The binder covered a patch near the C-terminus of 2-amino-4-hydroxy-6-hydroxymethyldihydropteridine pyrophosphokinase, a folate-pathway enzyme from a Saprospiraceae bacterium. The patch consisted mainly of a short helix, bearing acidic and hydrophobic side chains, and the loop that followed it.

Target sequence: MSKPVFLLLGSNMGASEKLLALAVVEIKKSCGVVESMSALYRSQAWGYEDQSDFVNQVVKIRTGLAPTDLLETILGIEKSLGRERDGRRWQSRLLDIDILFYDHQVIDLPDLKIPHPRIAERNFTLVPLMEIARDFLHPSLGATIEELYLQCADTLEVQKIEC

Starting binder, an 87-residue minibinder: VDEEALKLIKQLRVIARKPKALLEFFKRKMEEILEAKDGEDSEELFEKYKERFEKIMKKLEKKFEKIVKKLIKRIRKNRRKRRKRRR

Predicted structure:
Amino acid sequence: MSKPVFLLLGSNMGASEKLLALAVVEIKKSCGVVESMSALYRSQAWGYEDQSDFVNQVVKIRTGLAPTDLLETILGIEKSLGRERDGRRWQSRLLDIDILFYDHQVIDLPDLKIPHPRIAERNFTLVPLMEIARDFLHPSLGATIEELYLQCADTLEVQKIEC
Amino acid sequence: VDEEALKLIKQLRVIARKPKALLEFFKRKMEEILEAKDGEDSEELFEKYKERFEKIMKKLEKKFEKIVKKLIKRIRKNRRKRRKRRR
Repeated sequence: MSKPVFLLLGSNMGASEKLLALAVVEIKKSCGVVESMSALYRSQAWGYEDQSDFVNQVVKIRTGLAPTDLLETILGIEKSLGRERDGRRWQSRLLDIDILFYDHQVIDLPDLKIPHPRIAERNFTLVPLMEIARDFLHPSLGATIEELYLQCADTLEVQKIEC
Repeated sequence: VDEEALKLIKQLRVIARKPKALLEFFKRKMEEILEAKDGEDSEELFEKYKERFEKIMKKLEKKFEKIVKKLIKRIRKNRRKRRKRRR
């Protein structure tokens, strides 16, 4: 029986649109059927020494994978597309895929927390969720995405990328 | 260019968008309560959403005031720097 899942895709590298599109292709192959996607959203970390753009997208899928199997599959996608070590310590990642919601389940394992614990704190998560999941009920907080967005104190500016 | 002032203006822009969305949310919830057939709890639900609305609005007002105070402080600092250069 397939379950609805919301994934947050993110990248802080150039050509982020292409990398996220490749991630969606791999998600379709390995994770399930993609039901909807938000637009891409850009944000910037403000500081006088760091000007890196960040790009996020929320993707809704239906999956037959159990939560831990889904996580393992996602980690494989991240490794194949977006993670590289060159023998030095890495400070950035090319691709991140987070599980935001797995149906209305609450899962608290050492390596897997669903719903993602920082959804309600982050504009870069809530804004794309508002586009495709406004009425979705957060199972732990008892609030819809719209309610969480309205309450969120985050002041990070998140801008929709228009093609 | 005052980079800290630009950051504060962007934060203010984020805050400034929420009051309209909050009013629309509150309006929808009031309409849903009025349309419910089992209205025994309607008064309690009205008060619940009213208190929630007021709490969020107070929080937004405090955040707005904090940002504006920081901007005023930056303006005063920049005026002192201009006066020093004229001397």

The binder's first helix ran along this surface. Its Q11, V14 and I15 lay against target T155, with V14 also reaching E157, while its L22 and F25 met target L150. Binder K18 hydrogen-bonded to the target backbone, and binder R13 and R28 formed salt bridges with target E157 and E146, respectively. From the second helix, R52 paired with target E147 and I56 rested on target Q151.

All structures and mutational effects described here were computed, and none was measured. Each mutant was built from and compared with the current lead, initially the starting design. Mutations always refer to the binder.

## Mutant 1: L22A

L22A was predicted to be neutral. The leucine in the first helix had packed against target L150, which alanine only grazed. This hydrophobic contact therefore appeared dispensable, perhaps because binder F25 also covered L150. The starting design remained the current lead.

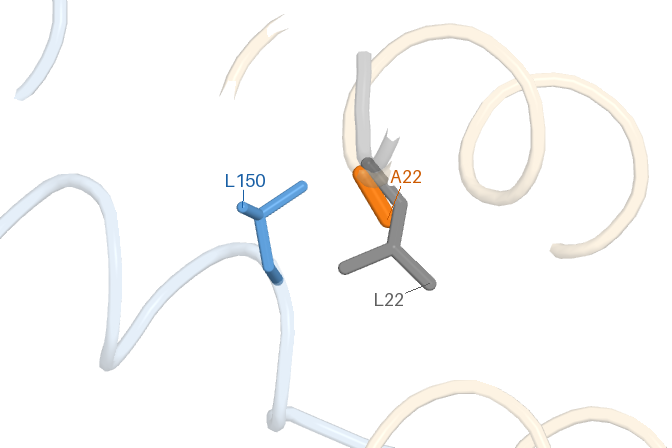
L22A beside target L150, with the old side chain in gray, the new one in orange and target residues in blue. The close-ups each come from a single predicted structure, whose polar contacts are dashed; the text goes by what most predictions agree on, which may be fewer bonds.

## Mutant 2: Q11N

Predicted affinity fell with Q11N. Glutamine had rested on T155 in the target loop, whereas the mutant could not be placed reliably on the target. Asparagine keeps the amide but is one methylene shorter, so reach may have mattered here. Q11 was retained.

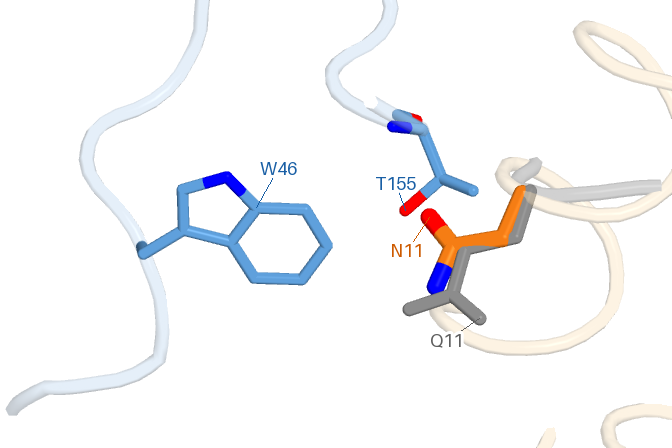
Q11N with target W46 and T155.

## Mutant 3: K10D

K10D was predicted to be harmless. Lysine had only brushed target Q44 and E157, and aspartate made no consistent contact. Elsewhere, binder K59 gained a hydrogen bond to the backbone of target Q151. Tolerance of a charge reversal suggested that position 10 was peripheral, and the mutation was not adopted.

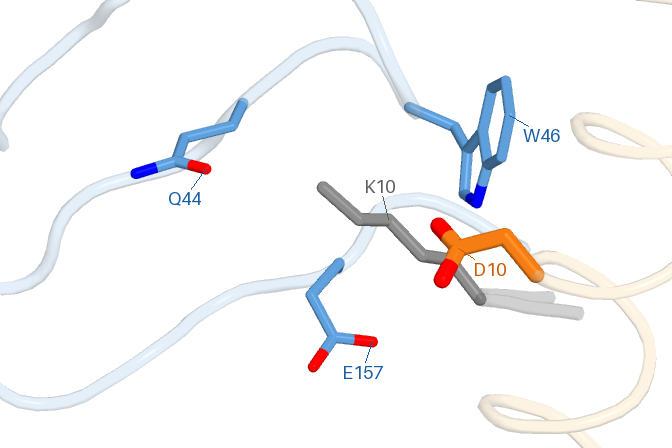
K10D with target Q44, W46 and E157.

## Mutant 4: R13N/K18M/F25N

R13N/K18M/F25N was a much poorer predicted binder and was discarded. In the current lead, R13 paired with target E157, K18 lay on Y149 and hydrogen-bonded to the backbone of Y149 and C152, and F25 covered E146, E147 and L150. The mutant had no dependable binding mode. Two positive charges and an aromatic ring had been removed together, so the loss could not be assigned to any one of them.

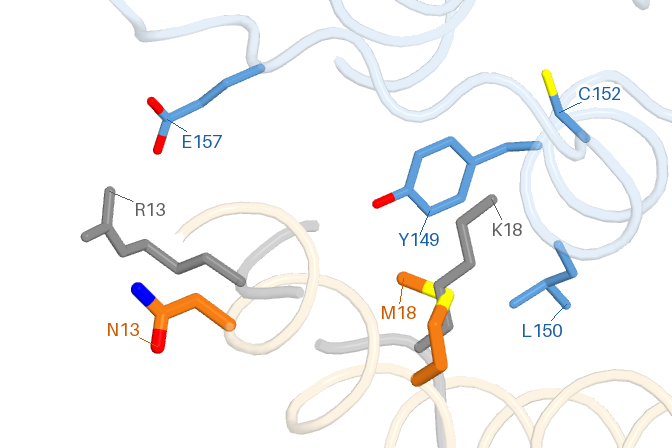
K18M and R13N, with the mutant laid onto the earlier design's pose, near target Y149, L150, C152 and E157.

## Mutant 5: K10R/V14I/K63R

The modelled interaction became weaker with K10R/V14I/K63R. V14 had sat against target T155 and E157, while K10 and the second-helix K63 had made only glancing contacts, the latter with A153 and T155. Each substitution was conservative but added bulk, and the mutant's position on the target was uncertain. Crowding at position 14 was one possible cause, though it was not tested alone. None of the mutations was kept.

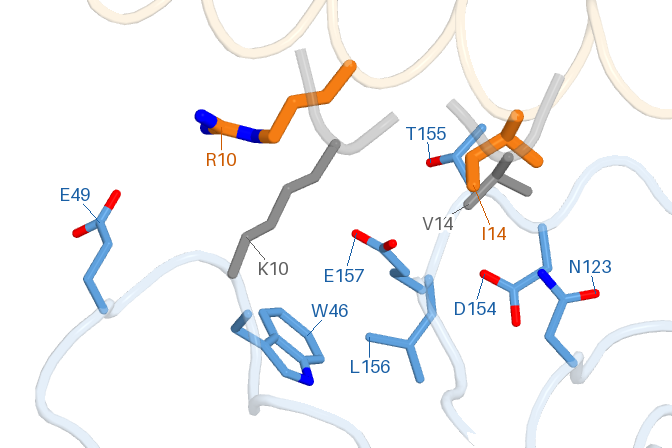
V14I and K10R among target residues including N123, T155, L156 and E157.

## Mutant 6: I56V

I56V was predicted to be deleterious. Both side chains packed against target Q151 from the second helix, so the contacts offered no clear explanation. Valine is one carbon smaller and may have filled the space less completely. Isoleucine stayed.

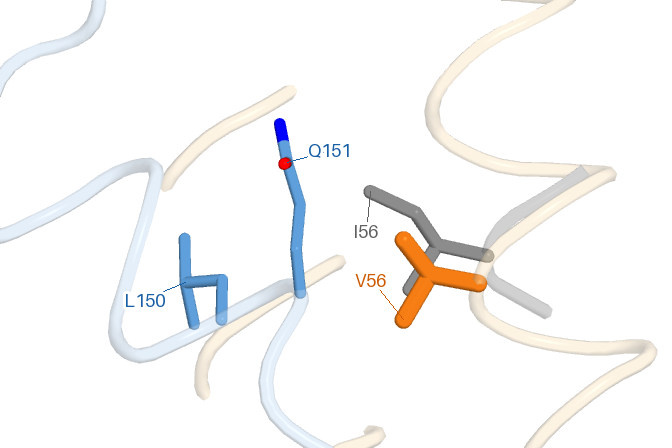
I56V with target L150 and Q151.

## Mutant 7: V14Q/A21I/R28H

Predicted affinity dropped sharply with V14Q/A21I/R28H, which was set aside. The mutations put a polar group where V14 had met target T155 and E157, enlarged a residue that had just reached L150, and replaced the salt-bridge partner of E146 with a shorter, mostly uncharged side chain. No convincing complex emerged, and any of these changes could have contributed.

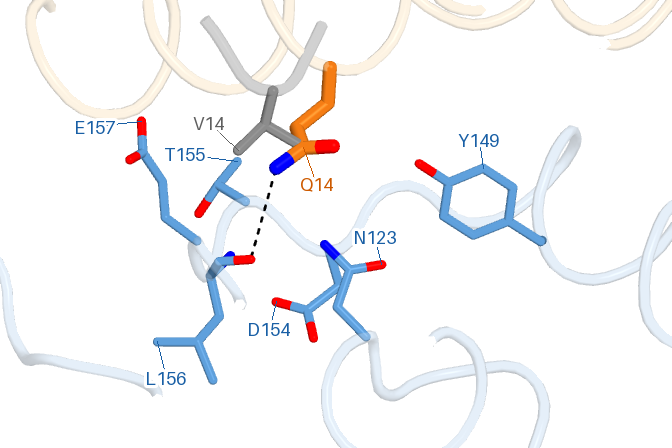
V14Q with target N123, Y149 and the D154 to E157 segment.

## Mutant 8: Q11M

Q11M was predicted to be neutral and was not carried forward. Methionine preserved the packing against target T155 and also reached W46. Together with Q11N, this suggested that side-chain length mattered more at position 11 than the amide did.

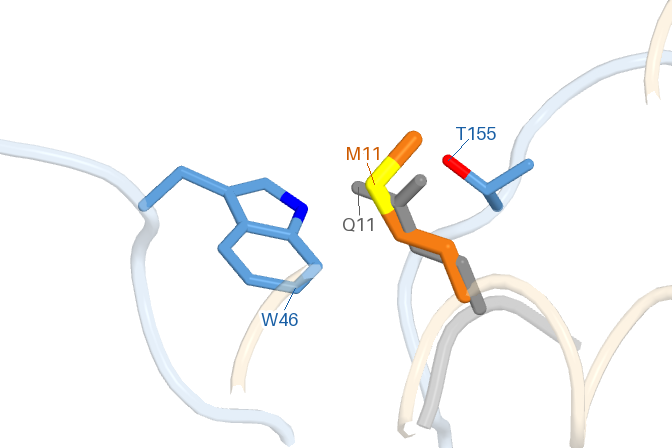
Q11M with target W46 and T155.

## Mutant 9: I15V

Predicted affinity rose with I15V. Isoleucine had packed against target T155, whereas the smaller valine hardly reached it. Less contact did not in itself explain the gain, although the trimmed side chain may have let the first helix settle more comfortably against the loop. This mutant became the current lead.

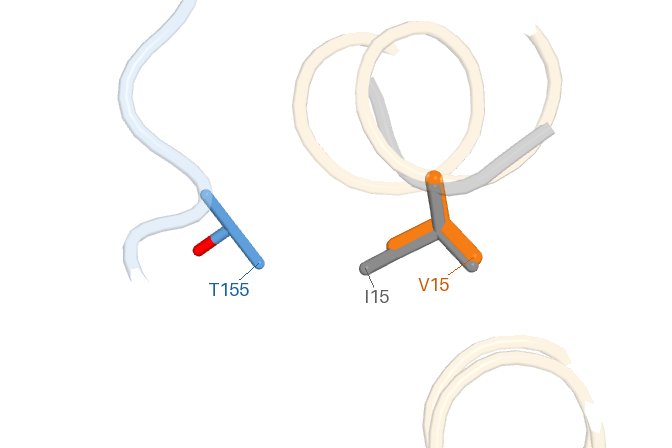
I15V beside target T155.

## Mutant 10: R52M

R52M was a much better predicted binder. The arginine in the second helix had formed a salt bridge with target E147, and methionine packed against the same residue instead. Exposed salt bridges often contribute little, because the charged groups give up water and mobility to form them. A flexible nonpolar chain may have suited the aliphatic part of the glutamate better. The current lead now carried I15V/R52M.

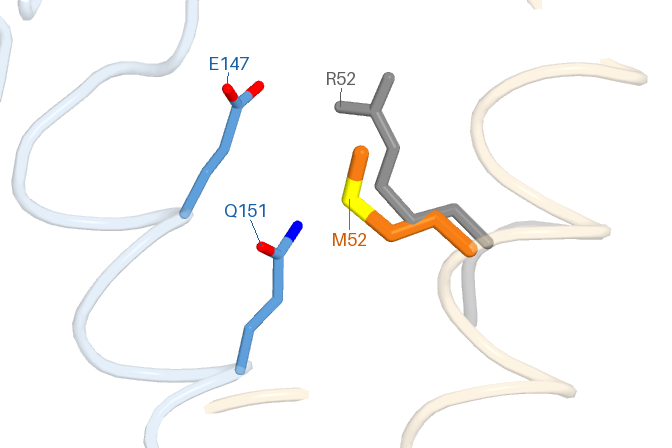
R52M with target E147 and Q151.

## Mutant 11: R13Y/L22R/I56G

The modelled interaction became far weaker with R13Y/L22R/I56G. Tyrosine made only a marginal contact with target E157 in place of the R13 salt bridge, and glycine gave up the packing of I56 on L150 and Q151. Arginine at position 22 still lay on L150 and added a hydrogen bond to its backbone.

Two other contacts disappeared: a salt bridge from binder R17 to E157, present in the current lead, and the packing of binder M52 on E147. A cost from I56G would be consistent with I56V, especially as glycine tends to destabilize helices, but its share was not isolated. The mutant was rejected.

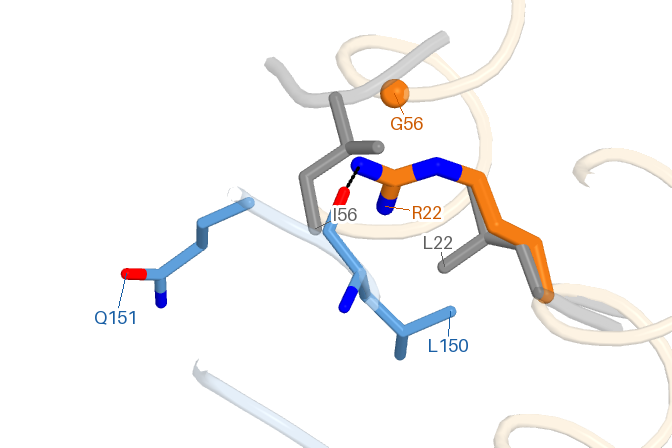
L22R and I56G with target L150 and Q151.

## Mutant 12: K18L

K18L was predicted to be harmful. Leucine still packed against target Y149 but could not make the lysine's hydrogen bonds to the backbone of Y149 and C152. A new bond from binder K63 to the C152 backbone evidently did not compensate. Carbonyls at the end of a helix often lack partners, which may explain why an amino group suited this site. K18 was retained.

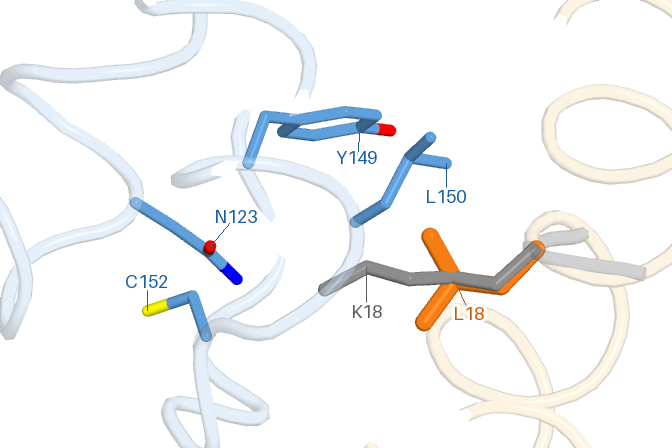
K18L with target N123, Y149, L150 and C152.

## Mutant 13: F25R

Predicted affinity fell steeply with F25R, and the mutation was dropped. Phenylalanine had spread over target E146, E147 and L150, while the arginine mutant had no reliable placement. Despite the neighbouring glutamates, this site seemed to call for nonpolar cover of L150 and the glutamates' carbon chains rather than an opposite charge.

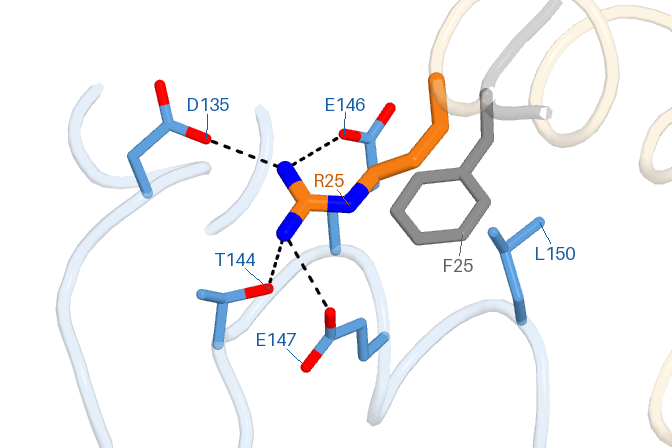
F25R with target residues including E146, E147 and L150.

## Mutant 14: F25M

F25M left the modelled interaction essentially unchanged. Methionine covered target E146, E147 and L150 as phenylalanine had, although the salt bridge between binder R17 and target E157 was lost. A sizeable hydrophobic side chain thus seemed sufficient without an aromatic ring. The current lead was unchanged.

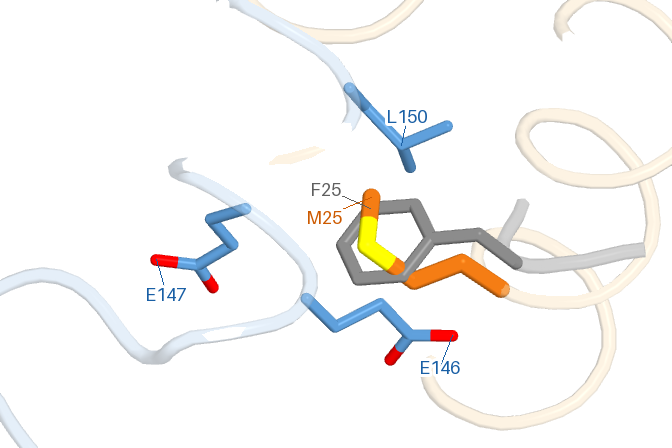
F25M with target E146, E147 and L150.

## Mutant 15: F25W/E61M/K63Q

F25W/E61M/K63Q was predicted to be beneficial and became the current lead. Tryptophan maintained the packing on target E146, E147 and L150 and added a hydrogen bond to E147, as its indole NH allows. Position 61 made no lasting target contact with either side chain. Glutamine at position 63 kept a hydrogen bond that lysine had by then formed to the A153 backbone, but lost the packing on A153 and T155. The salt bridge from binder R17 to E157 was also absent.

F25W offered the most direct explanation for the gain, but the mutations were not tested separately.

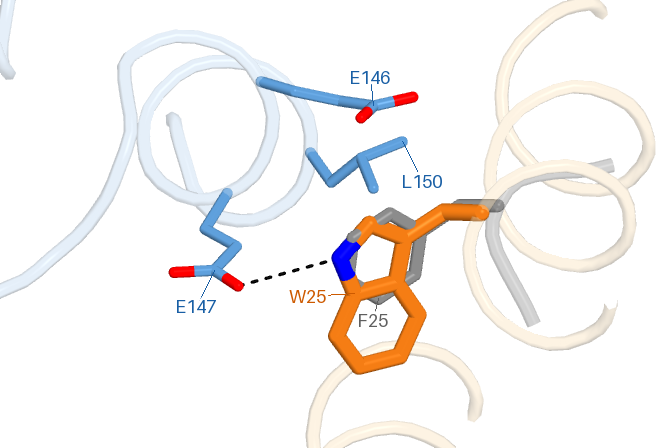
F25W with target E146, E147 and L150.

## Mutant 16: E3P/L6E/K10R

E3P/L6E/K10R had no appreciable effect on predicted affinity and was not adopted. Positions 3 and 6 had no regular contact with the target before or after mutation. Arginine at position 10 lay against target E157, as lysine did in the current lead, and added a hydrogen bond to Q44. As with K10D, the result suggested a tolerant edge of the interface.

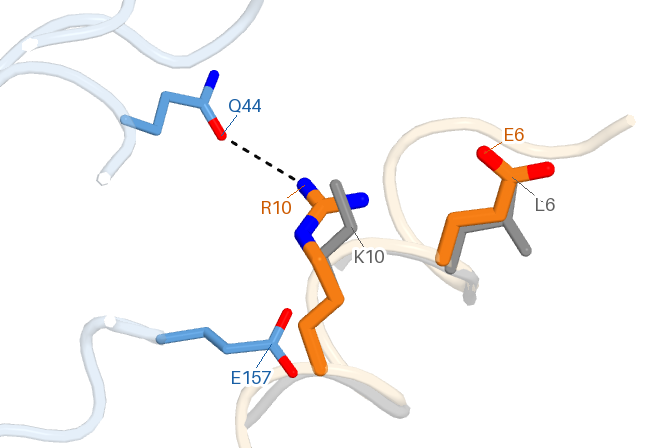
K10R and L6E, shown with target Q44 and E157.

## Final design and preferences of the target

The best design was mutant 15, which carried I15V/F25W/R52M/E61M/K63Q. It was a far better predicted binder than the starting design, and its interface was modelled with confidence.

Final sequence: VDEEALKLIKQLRVVARKPKALLEWFKRKMEEILEAKDGEDSEELFEKYKEMFEKIMKKLMKQFEKIVKKLIKRIRKNRRKRRKRRR

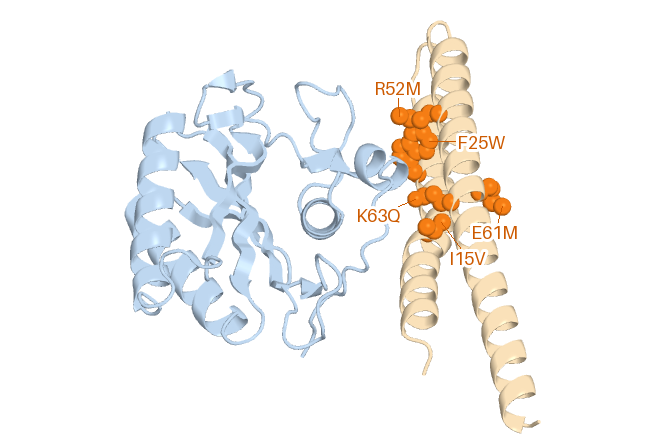
The final complex, with the target in pale blue, the binder in pale orange and side chains that differ from the start as orange spheres.

Against the target helix, the predictions favored nonpolar packing despite its acidic residues. This meant a large hydrophobic side chain at binder position 25 over E146, E147 and L150, methionine rather than arginine at 52 against E147, and isoleucine at 56 against L150 and Q151. Where that helix ended, they favored lysine at 18, able to donate hydrogen bonds to the backbone of Y149 and C152.

Beside target T155, they favored a long side chain such as glutamine or methionine at binder position 11, and valine over isoleucine at 15. Binder V14 and the salt bridges from R13 to E157 and R28 to E146 appeared worth keeping, although they were only ever changed alongside other residues. Position 10 tolerated either charge, and position 22 accepted alanine.

The changes to avoid, according to the predictions, were arginine at 25, loss of the hydrogen-bond donor at 18, and shortening of the side chains at 11 or 56.